Substitutions in a Nanobody Directed at an SDR Family Oxidoreductase from Aeromicrobium

The target is an SDR family NAD(P)-dependent oxidoreductase from Aeromicrobium, shown here as a chain that may be only one domain of the protein. Enzymes of this family use NAD(H) or NADP(H) as a cofactor.

Target sequence: MAADRIVVGSAGDDTGARTIARRLRDEGHEIVFVGGRQSPEQLAATAVAEDAVRVVVDAGSSDAQRVRDALHALGAGDITVEPAV

The site combines helical residues (E41, Q42, A45, T46, V48, A49, E50, A73 and L74) with loop residues (D51, G75, A76, D78 and I79). Its centre is apolar, built largely from alanine, valine and leucine, and acidic residues lie around it: E41, E50, D51 and D78.

The binder is a nanobody, numbered sequentially along the chain.

Starting design: DVQLVESGGGLVQPGGSLRLSCAASGRTFSSNIMGWFRQAPGKEREFVVAIILDIEINDAVSLEGRFTISRDNAKNTVYLQINSLRPEDTAVYYCASLSGSNVRGFRKVSGMDYWGQGTLVTVSS

Modelled complex:
């Protein structure tokens, strides 16, 4: 399994995102945990700055789309964005 | 063409503060990634700090959090606040912007698309 650098954060409180980050770290991924109350712009900027390939956001699907939109505005639309399940 | 013009450099005493400005202009300027670099005498140009959208990206370990970037989108201007100035901060400070598709290069001189002419900061007692 290849290790990906993954940004994990939340638009609200960070309880779910913290659990997700621990799970992904246990799977062998490099995790950049940014905590809660993150804006779409903050998540997108962090993903670019950390050379991440993936963003996992503990938020509704509309917030995940806003992160994708911000990444596209940066020319980094190839970074995938997944809402937490 | 994008044009970047730095200003605000000068002579300051150790412990002082200085704010540099970088005014951007040109055809439909909309750079989402801008940064500050510096070049001390006899050294290579090095990354100081960047702003991505409105988010500061600071590699603070080497600069101890003394350098802060911000932007005023209404004026198309980016600022560098330098606090607790030390003699080793003496350098020409350059504003740069990246508008290409390789956004990963924002910490590298070779990654930036546009450069200002620089503004000199001298720190001496």
């Amino acid at each position: 399994m290849a290790a990906d650098r993954i940004v994990v954060g939340s638009a609200g409180d960070d309880t779910g995102a913290r659990t997700i980050a621990r799970r992904l770290r246990d799977e062998g991924h490099e995790i950049v945990f940014v905590g809660g109350r993150q804006s779409p712009e903050q998540l997108a900027a962090t993903a670019v700055a950390e050379d991440a390939v993936r963003v996992v956001v503990d938020a509704g699907s509309s917030d995940a789309q806003r992160v994708r939109d911000a990444l596209h505005a940066l020319g980094a639309g190839d970074i995938t964005v997944e809402p937490a399940v | 063409d994008v044009q970047l013009v730095e200003s605000g450099g000068g002579l300051v005493q150790p412990g002082g503060s200085l704010r540099l400005s970088c005014a951007a202009s040109g055809r439909t300027f909309s750079s989402n990634i801008m940064g500050w670099f510096r070049q001390a005498p006899g050294k290579e140009r090095e990354f100081v700090v960047a702003i991505i959208l409105d988010i500061e990206i600071n590699d603070a370990v080497s600069l101890e959090g003394r350098f802060t970037i911000s932007r005023d989108n209404a004026k198309n201007t980016v600022y560098l606040q330098i606090n607790s100035l030390r003699p080793e901060d003496t350098a020409v400070y350059y504003c740069a912007s990246l508008s290409g598709s390789n956004v990963r290069g924002f910490r590298k001189v070779s990654g930036m698309d546009y450069w200002g002419q620089g503004t000199l900061v001298t720190v001496s007692s």

In the starting model, N32 of CDR1 hydrogen-bonds through its side chain to the backbone of target A73 and rests on L74. In CDR2, I52 lies against A45, V48 and L74, L53 against E41 and L74, I55 against Q42 and A45, and I57 against A49. In CDR3, R104 forms a salt bridge with D51, F106 covers A49, and the side chain of R107 hydrogen-bonds to the backbone of A49. All structures and all changes in binding described here are computed, not measured. Each trial is compared with the parent, the best design so far.

Trial 1. The substitutions are N to I at position 32, L to F at 53, V to I at 103 and R to S at 104. N32, L53 and R104 make the contacts given above; V103 only grazes V48, L74 and A76. On the binder, this set leaves predicted binding about flat against the parent, which is retained. I32 and S104 hold no lasting contact, whereas F53 adds A70 and A73 to its neighbours and I103 sits more firmly on its three. The added apolar contact possibly offsets the lost polar ones.

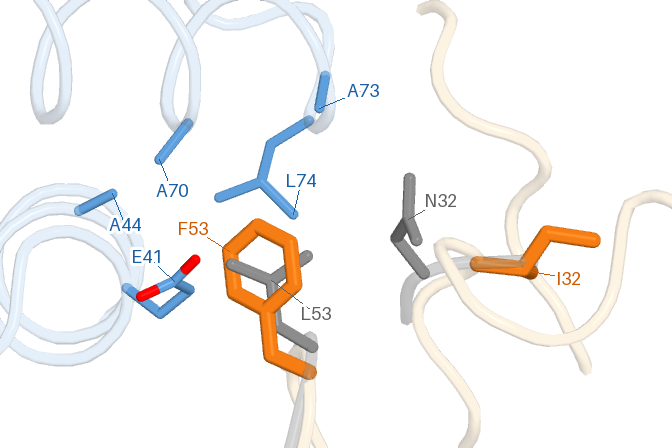
Close-up of L53F and N32I near target residues E41, A70, A73 and L74, with the old side chains in gray, the new ones in orange and the target's residues in blue. The close-ups each come from a single predicted structure, whose polar contacts are dashed; the text follows the consensus of the predictions, so the two can differ.

Trial 2. Two substitutions are made: N to L at position 32, where N32 bonds to the A73 backbone and touches L74, and R to E at 104, where R104 pairs with D51. Relative to the parent, predicted binding deteriorates greatly, and the parent stays. The model gives no reliable placement of the variant, so no new contacts can be read. A likely factor is repulsion, since E104 would bring a negative charge towards the acidic D51.

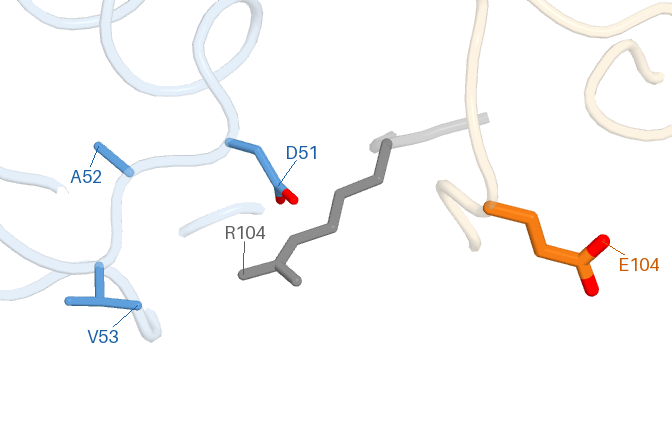
Close-up of R104E, the variant laid onto the parent's pose, with target residues D51, A52 and V53.

Trial 3. The substitutions are L to W at position 53, I to V at 55, I to T at 57 and G to L at 100. The first three residues touch E41 and L74, Q42 and A45, and A49 respectively; G100 has no stable contact. As a result of this set, predicted affinity toward the target is gained, and all four changes enter the parent. W53 also reaches A70, V55 and T57 keep their predecessors' contacts, and L100 grazes A73 and L74. Elsewhere, I52 gains A49, V103 settles on L74, and R107 gains a salt bridge with D51, while R104 loses its own with D51 and N32 loses both its contacts. Greater apolar coverage around L74 may contribute, but the four effects cannot be separated.

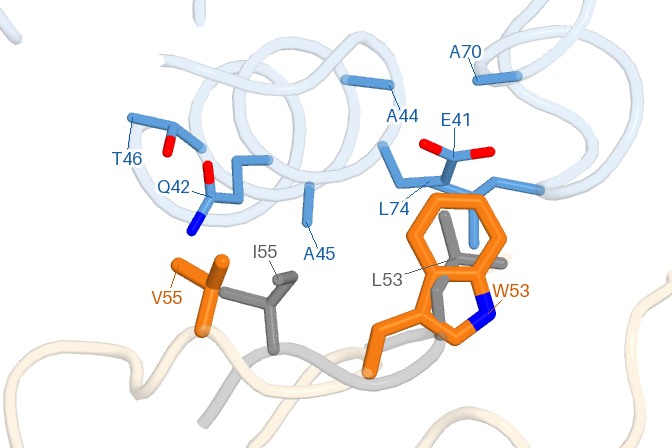
Close-up of L53W and I55V near target residues E41, Q42, A45, A70 and L74.

Trial 4. The substitutions are D to N at position 54, V to I at 55 and V to M at 103. D54 lightly brushes Q42, V55 contacts Q42 and A45, and V103 contacts V48 and L74. With these in place, modelled binding falls sharply, and the parent is kept. N54 has no stable contact, I55 retains both of its partners, and M103 keeps L74 but loses V48. These modest differences do not account for so large a drop.

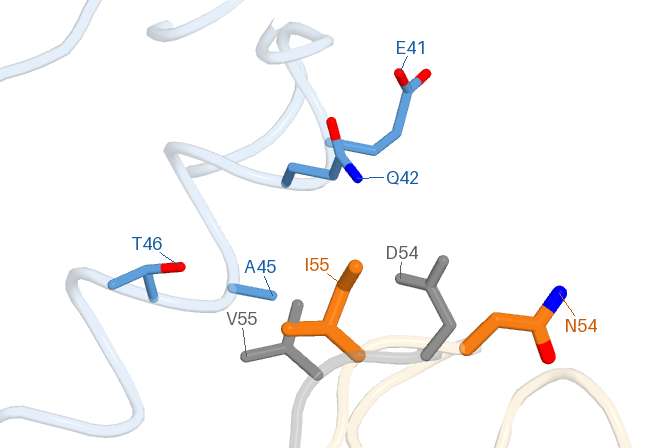
Close-up of V55I and D54N near target residues E41, Q42, A45 and T46.

Trial 5. The substitutions are V to L at position 103, R to I at 104 and R to E at 107. V103 touches V48 and L74; R104 now pairs with D78 and lies along I79; R107 holds the A49 backbone and pairs with D51. On the binder, this set takes predicted binding far down against the parent, which remains. The variant's pose is too uncertain to yield contacts. E107 would face D51 with like charge, a plausible source of repulsion.

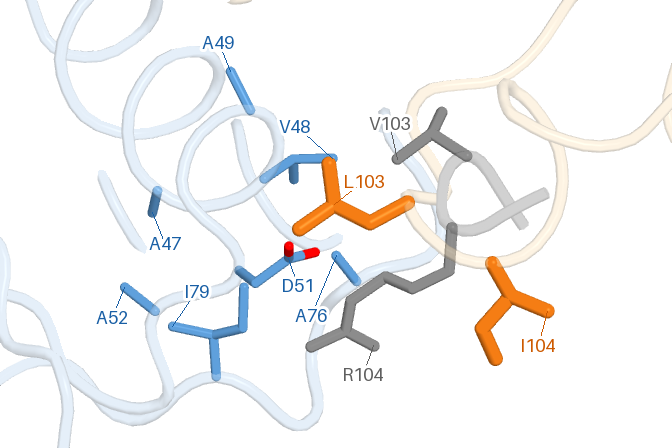
Close-up of R104I and V103L, the variant laid onto the parent's pose, with target residues V48, D51, A76 and I79.

Trial 6. The substitutions are N to R at position 58, where N58 makes slight contact with E50, and S to R at 101, where S101 has no stable contact. Relative to the parent, predicted binding improves, and both changes are carried forward. R58 forms a salt bridge with E50, although it also lies near the target's own R5, a charge of the same sign. R101 gains no lasting contact. The opposite charges of R58 and E50 offer a likely reason, though neither change is tested alone.

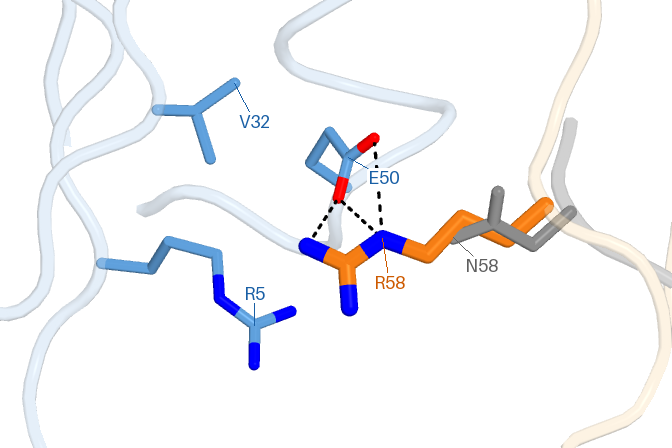
Close-up of N58R near target residues R5, V32 and E50.

Trial 7. The substitutions are V to S at position 55, R to Y at 58, R to W at 104 and F to Y at 106. V55 contacts Q42 and A45, R58 pairs with E50, R104 pairs with D78 and touches I79, and F106 covers V48 and A49. As a result of this set, a large part of the predicted affinity toward the target is lost, and the parent stands. No dependable pose emerges. The set removes two positive charges that face acidic residues, which probably matters.

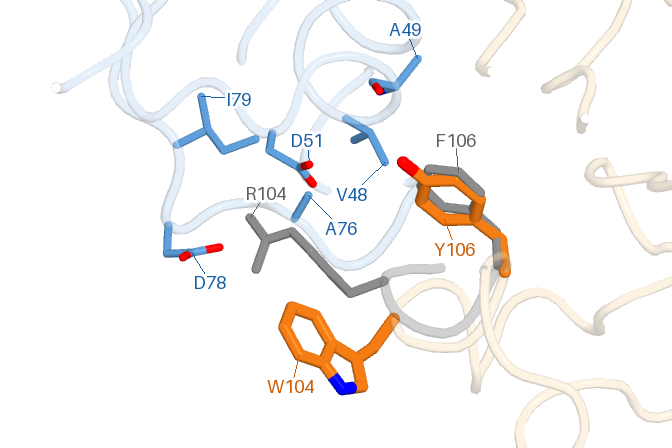
Close-up of R104W and F106Y, the variant laid onto the parent's pose, with target residues V48, A49, D78 and I79.

Trial 8. The substitutions are I to M at position 52, V to T at 55, L to G at 100 and R to Y at 104. I52 spans A45, V48, A49 and L74; V55 touches Q42 and A45; L100 has no stable contact; R104 pairs with D78 and meets I79. With these in place, modelled binding falls steeply, so the parent is unchanged. The new interface cannot be modelled with confidence. Y104 is neutral and cannot replace the charge pairing with D78, which may be part of the cause.

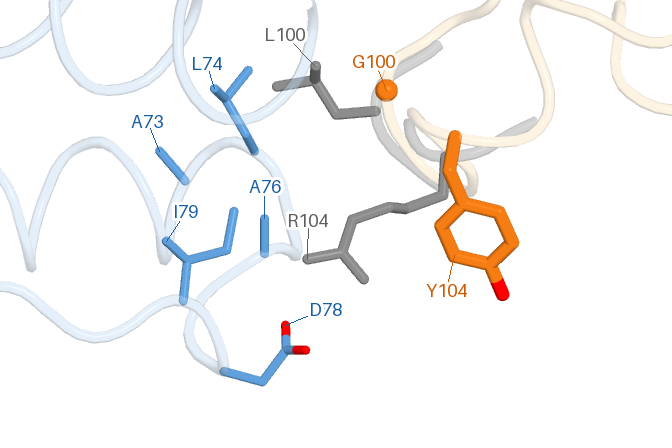
Close-up of R104Y and L100G, the variant laid onto the parent's pose, with target residues A73, L74, D78 and I79.

Trial 9. The substitutions are R to Y at position 58, L to T at 100, V to F at 103 and F to L at 106. R58 pairs with E50, L100 lacks a stable contact, V103 meets V48 and L74, and F106 meets V48 and A49. On the binder, this set puts predicted binding far down against the parent, which is kept. The contacts of the variant remain unresolved. Loss of the positive charge opposite E50 is one plausible contribution among four changes.

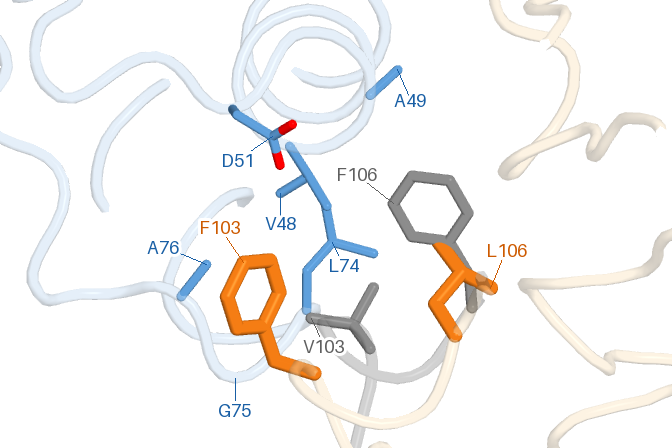
Close-up of V103F and F106L, the variant laid onto the parent's pose, with target residues V48, A49, L74 and A76.

Trial 10. The substitutions are R to Y at position 58, V to T at 103 and R to M at 104. R58 pairs with E50, V103 lies on V48 and L74, and R104 pairs with D78 beside I79. Relative to the parent, predicted binding deteriorates greatly, and the parent is retained. Again the model does not settle on a trustworthy pose. Both arginines give way to neutral residues, so the loss of two charge pairings is a reasonable inference.

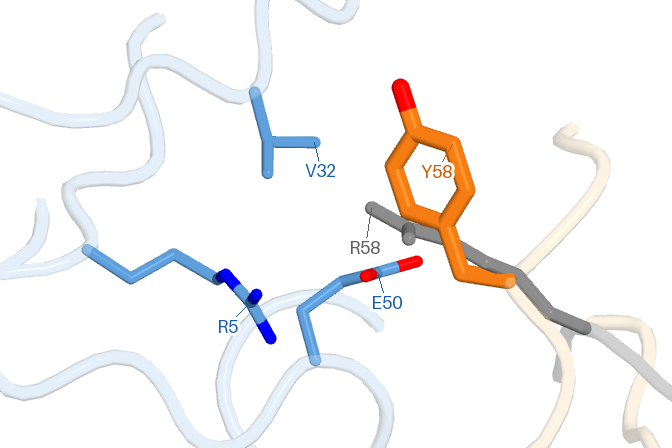
Close-up of R58Y near target residues R5, V32 and E50.

Trial 11. The substitutions are V to A at position 55, R to K at 58, R to Y at 104 and R to K at 107. V55 touches Q42 and A45, R58 pairs with E50, R104 pairs with D78 and touches I79, and R107 pairs with D51 and bonds to the A49 backbone. As a result of this set, predicted affinity toward the target is largely lost, and the parent stays. Without a credible pose, the new contacts are unknown. Both lysines preserve positive charge, so the neutral Y104 opposite D78 is a more likely contributor on charge grounds.

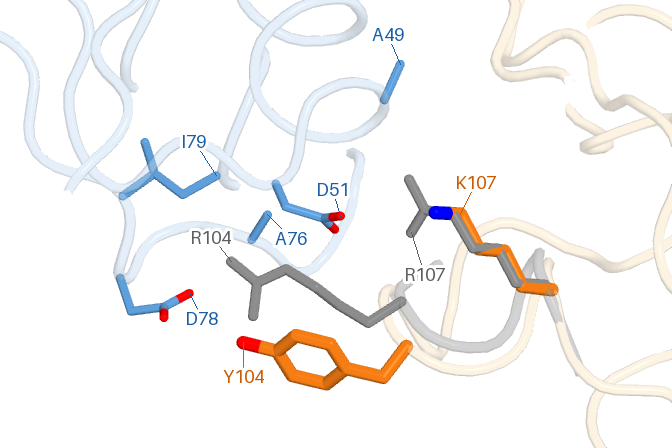
Close-up of R104Y and R107K, the variant laid onto the parent's pose, with target residues A49, D51, D78 and I79.

Trial 12. The substitutions are V to K at position 55, R to E at 58 and R to Q at 107. V55 contacts Q42 and A45, R58 pairs with E50, and R107 pairs with D51 and holds the A49 backbone. With these in place, modelled binding drops by a wide margin, and the parent is unaltered. The variant's position on the target is not defined reliably. E58 would set a negative charge near E50, where repulsion is expected.

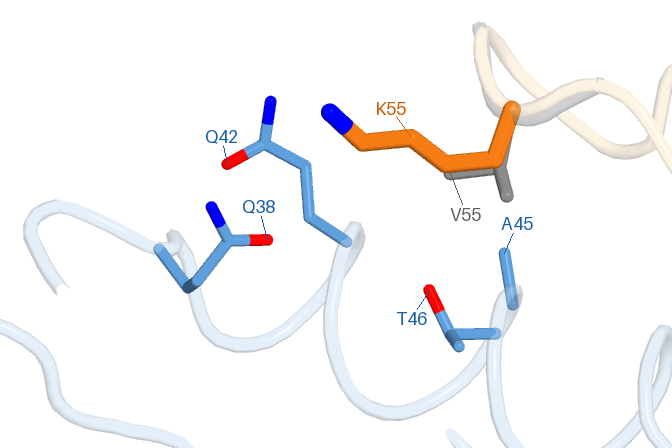
Close-up of V55K, the variant laid onto the parent's pose, with target residues Q38, Q42, A45 and T46.

Trial 13. The substitutions are I to T at position 33, W to F at 53 and V to A at 103. I33 has no stable contact, W53 touches E41, A70 and L74, and V103 touches V48 and L74. On the binder, this set moves predicted binding up against the parent, and all three changes are adopted. T33 remains without lasting contact, F53 gives up A70, and A103 gives up V48. In return, D54 hydrogen-bonds to Q42, L100 settles on A73, and R104 reaches A76. The smaller side chains at 53 and 103 may allow this rearrangement, but the trial does not isolate them.

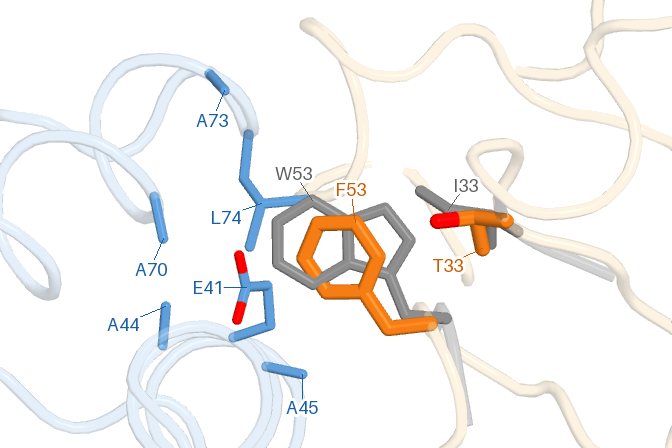
Close-up of W53F and I33T near target residues E41, A70, A73 and L74.

Trial 14. The substitutions are F to K at position 53, T to S at 57, R to F at 101 and A to G at 103. F53 contacts E41 and L74, T57 contacts A49, R101 skims A73, L74 and G75, and A103 contacts L74. Relative to the parent, predicted binding deteriorates greatly, and the parent holds. No pose is firm enough to interpret. K53 could in principle pair with E41, but its charge suits the apolar L74 poorly, which may outweigh that.

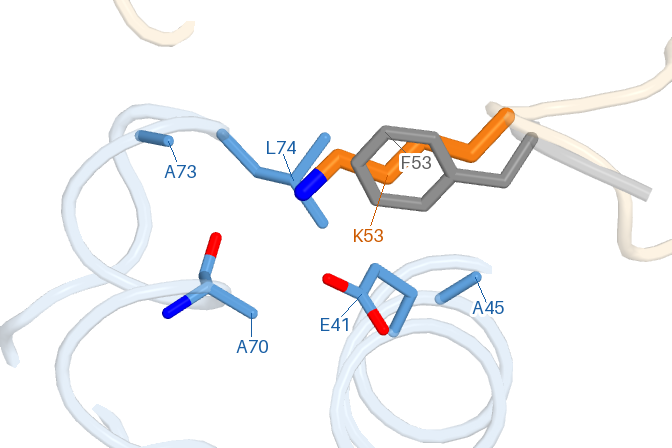
Close-up of F53K, the variant laid onto the parent's pose, with target residues E41, A45, A70 and L74.

Trial 15. The substitutions are I to T at position 52, L to F at 100, A to F at 103 and F to R at 106. I52 spans A45, V48, A49 and L74; L100 touches A73 and L74; A103 touches L74; F106 covers V48 and A49. As a result of this set, most of the predicted affinity toward the target is lost, and the parent persists. The pose is again indeterminate. T52 and R106 would place polar or charged groups against an apolar surface, a probable handicap.

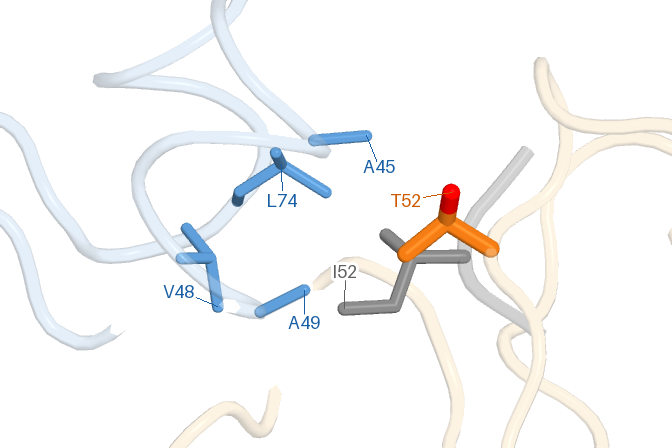
Close-up of I52T, the variant laid onto the parent's pose, with target residues A45, V48, A49 and L74.

Trial 16. The substitutions are L to D at position 100, where L100 rests on A73 and L74, and R to N at 104, where R104 pairs with D78 and touches A76 and I79. With both in place, modelled binding falls heavily, and the parent stays. D100 merely skims A73, L74 and G75, while the side chain of N104 hydrogen-bonds to the backbone of G75. V55 gains T46, but I52 loses L74 and F53 loses both E41 and L74. A charged aspartate is poorly matched to the apolar A73 and L74, which may help explain the loosened contacts.

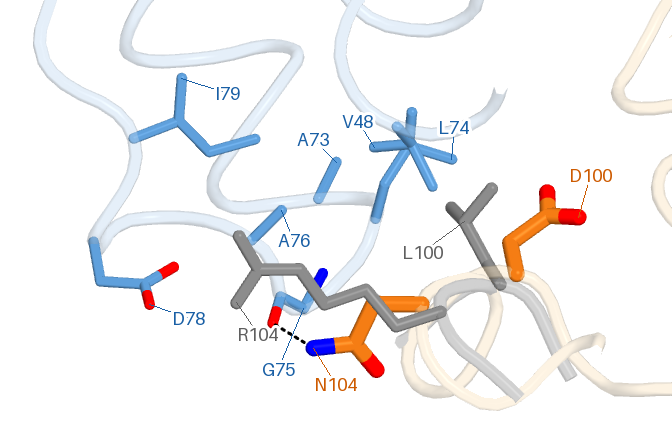
Close-up of R104N and L100D near target residues A73, L74, G75, D78 and I79.

Trial 17. The substitutions are F to V at position 53, T to M at 57, R to K at 58 and N to Q at 102. F53 contacts E41 and L74, T57 contacts A49, R58 pairs with E50, and N102 lightly meets L74. On the binder, this set sends predicted binding far down against the parent, which is kept. V53 only skims E41 and L74, M57 still covers A49, K58 loses E50, and Q102 is no closer than N102. L100 also loses A73, and F106 loses V48. Valine is smaller than phenylalanine, which probably accounts for the thinner contact at 53.

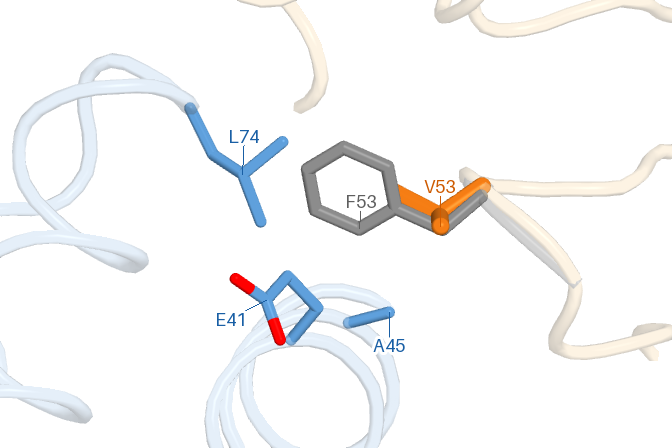
Close-up of F53V near target residues E41, A45 and L74.

The best design overall is therefore the one formed in trial 13. It differs from the starting design by I33T, L53F, I55V, I57T, N58R, G100L, S101R and V103A, and its predicted binding is far better than that of the start.

Final design: DVQLVESGGGLVQPGGSLRLSCAASGRTFSSNTMGWFRQAPGKEREFVVAIIFDVETRDAVSLEGRFTISRDNAKNTVYLQINSLRPEDTAVYYCASLSLRNARGFRKVSGMDYWGQGTLVTVSS

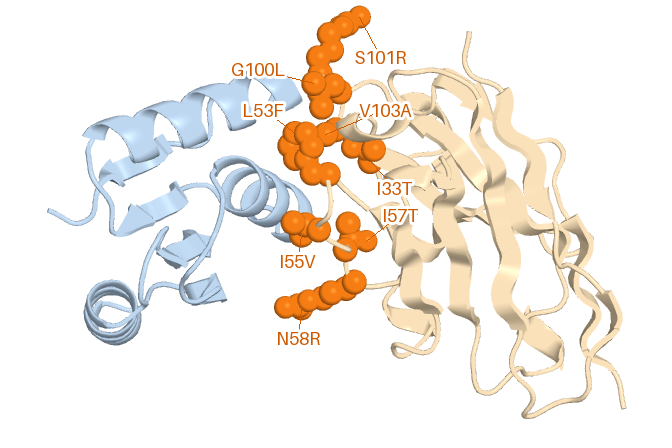
The whole final complex, with the target in pale blue, the binder in pale orange and the side chains that differ from the start as orange spheres.

What this target wants from a binder, so far as the predictions show, is an apolar core with positive charge around it. In CDR2, they favor isoleucine at 52 over the helical A45, V48, A49 and L74, an aromatic residue at 53 against E41 and L74, valine at 55 by Q42 and A45, and a compact threonine at 57 on A49. In CDR3, they favor leucine at 100 and a small alanine at 103 near L74, with phenylalanine at 106 on V48 and A49. Arginine suits positions 58, 104 and 107, where it faces E50, D78 and D51.

The predictions advise against acidic residues at 58, 104 and 107, and against charge at 53 and 100. Lysine is a doubtful replacement for arginine: at 58 it loses E50 in the one modelled pose available. These lessons carry different weights. Serine at 104 is tolerated in the starting context, so that arginine seems to matter more once it pairs with D78. Isoleucine at 55 keeps its contacts even in a much weaker variant. Because every trial combines substitutions, no single position is proven decisive, and each preference remains a hypothesis for experiment.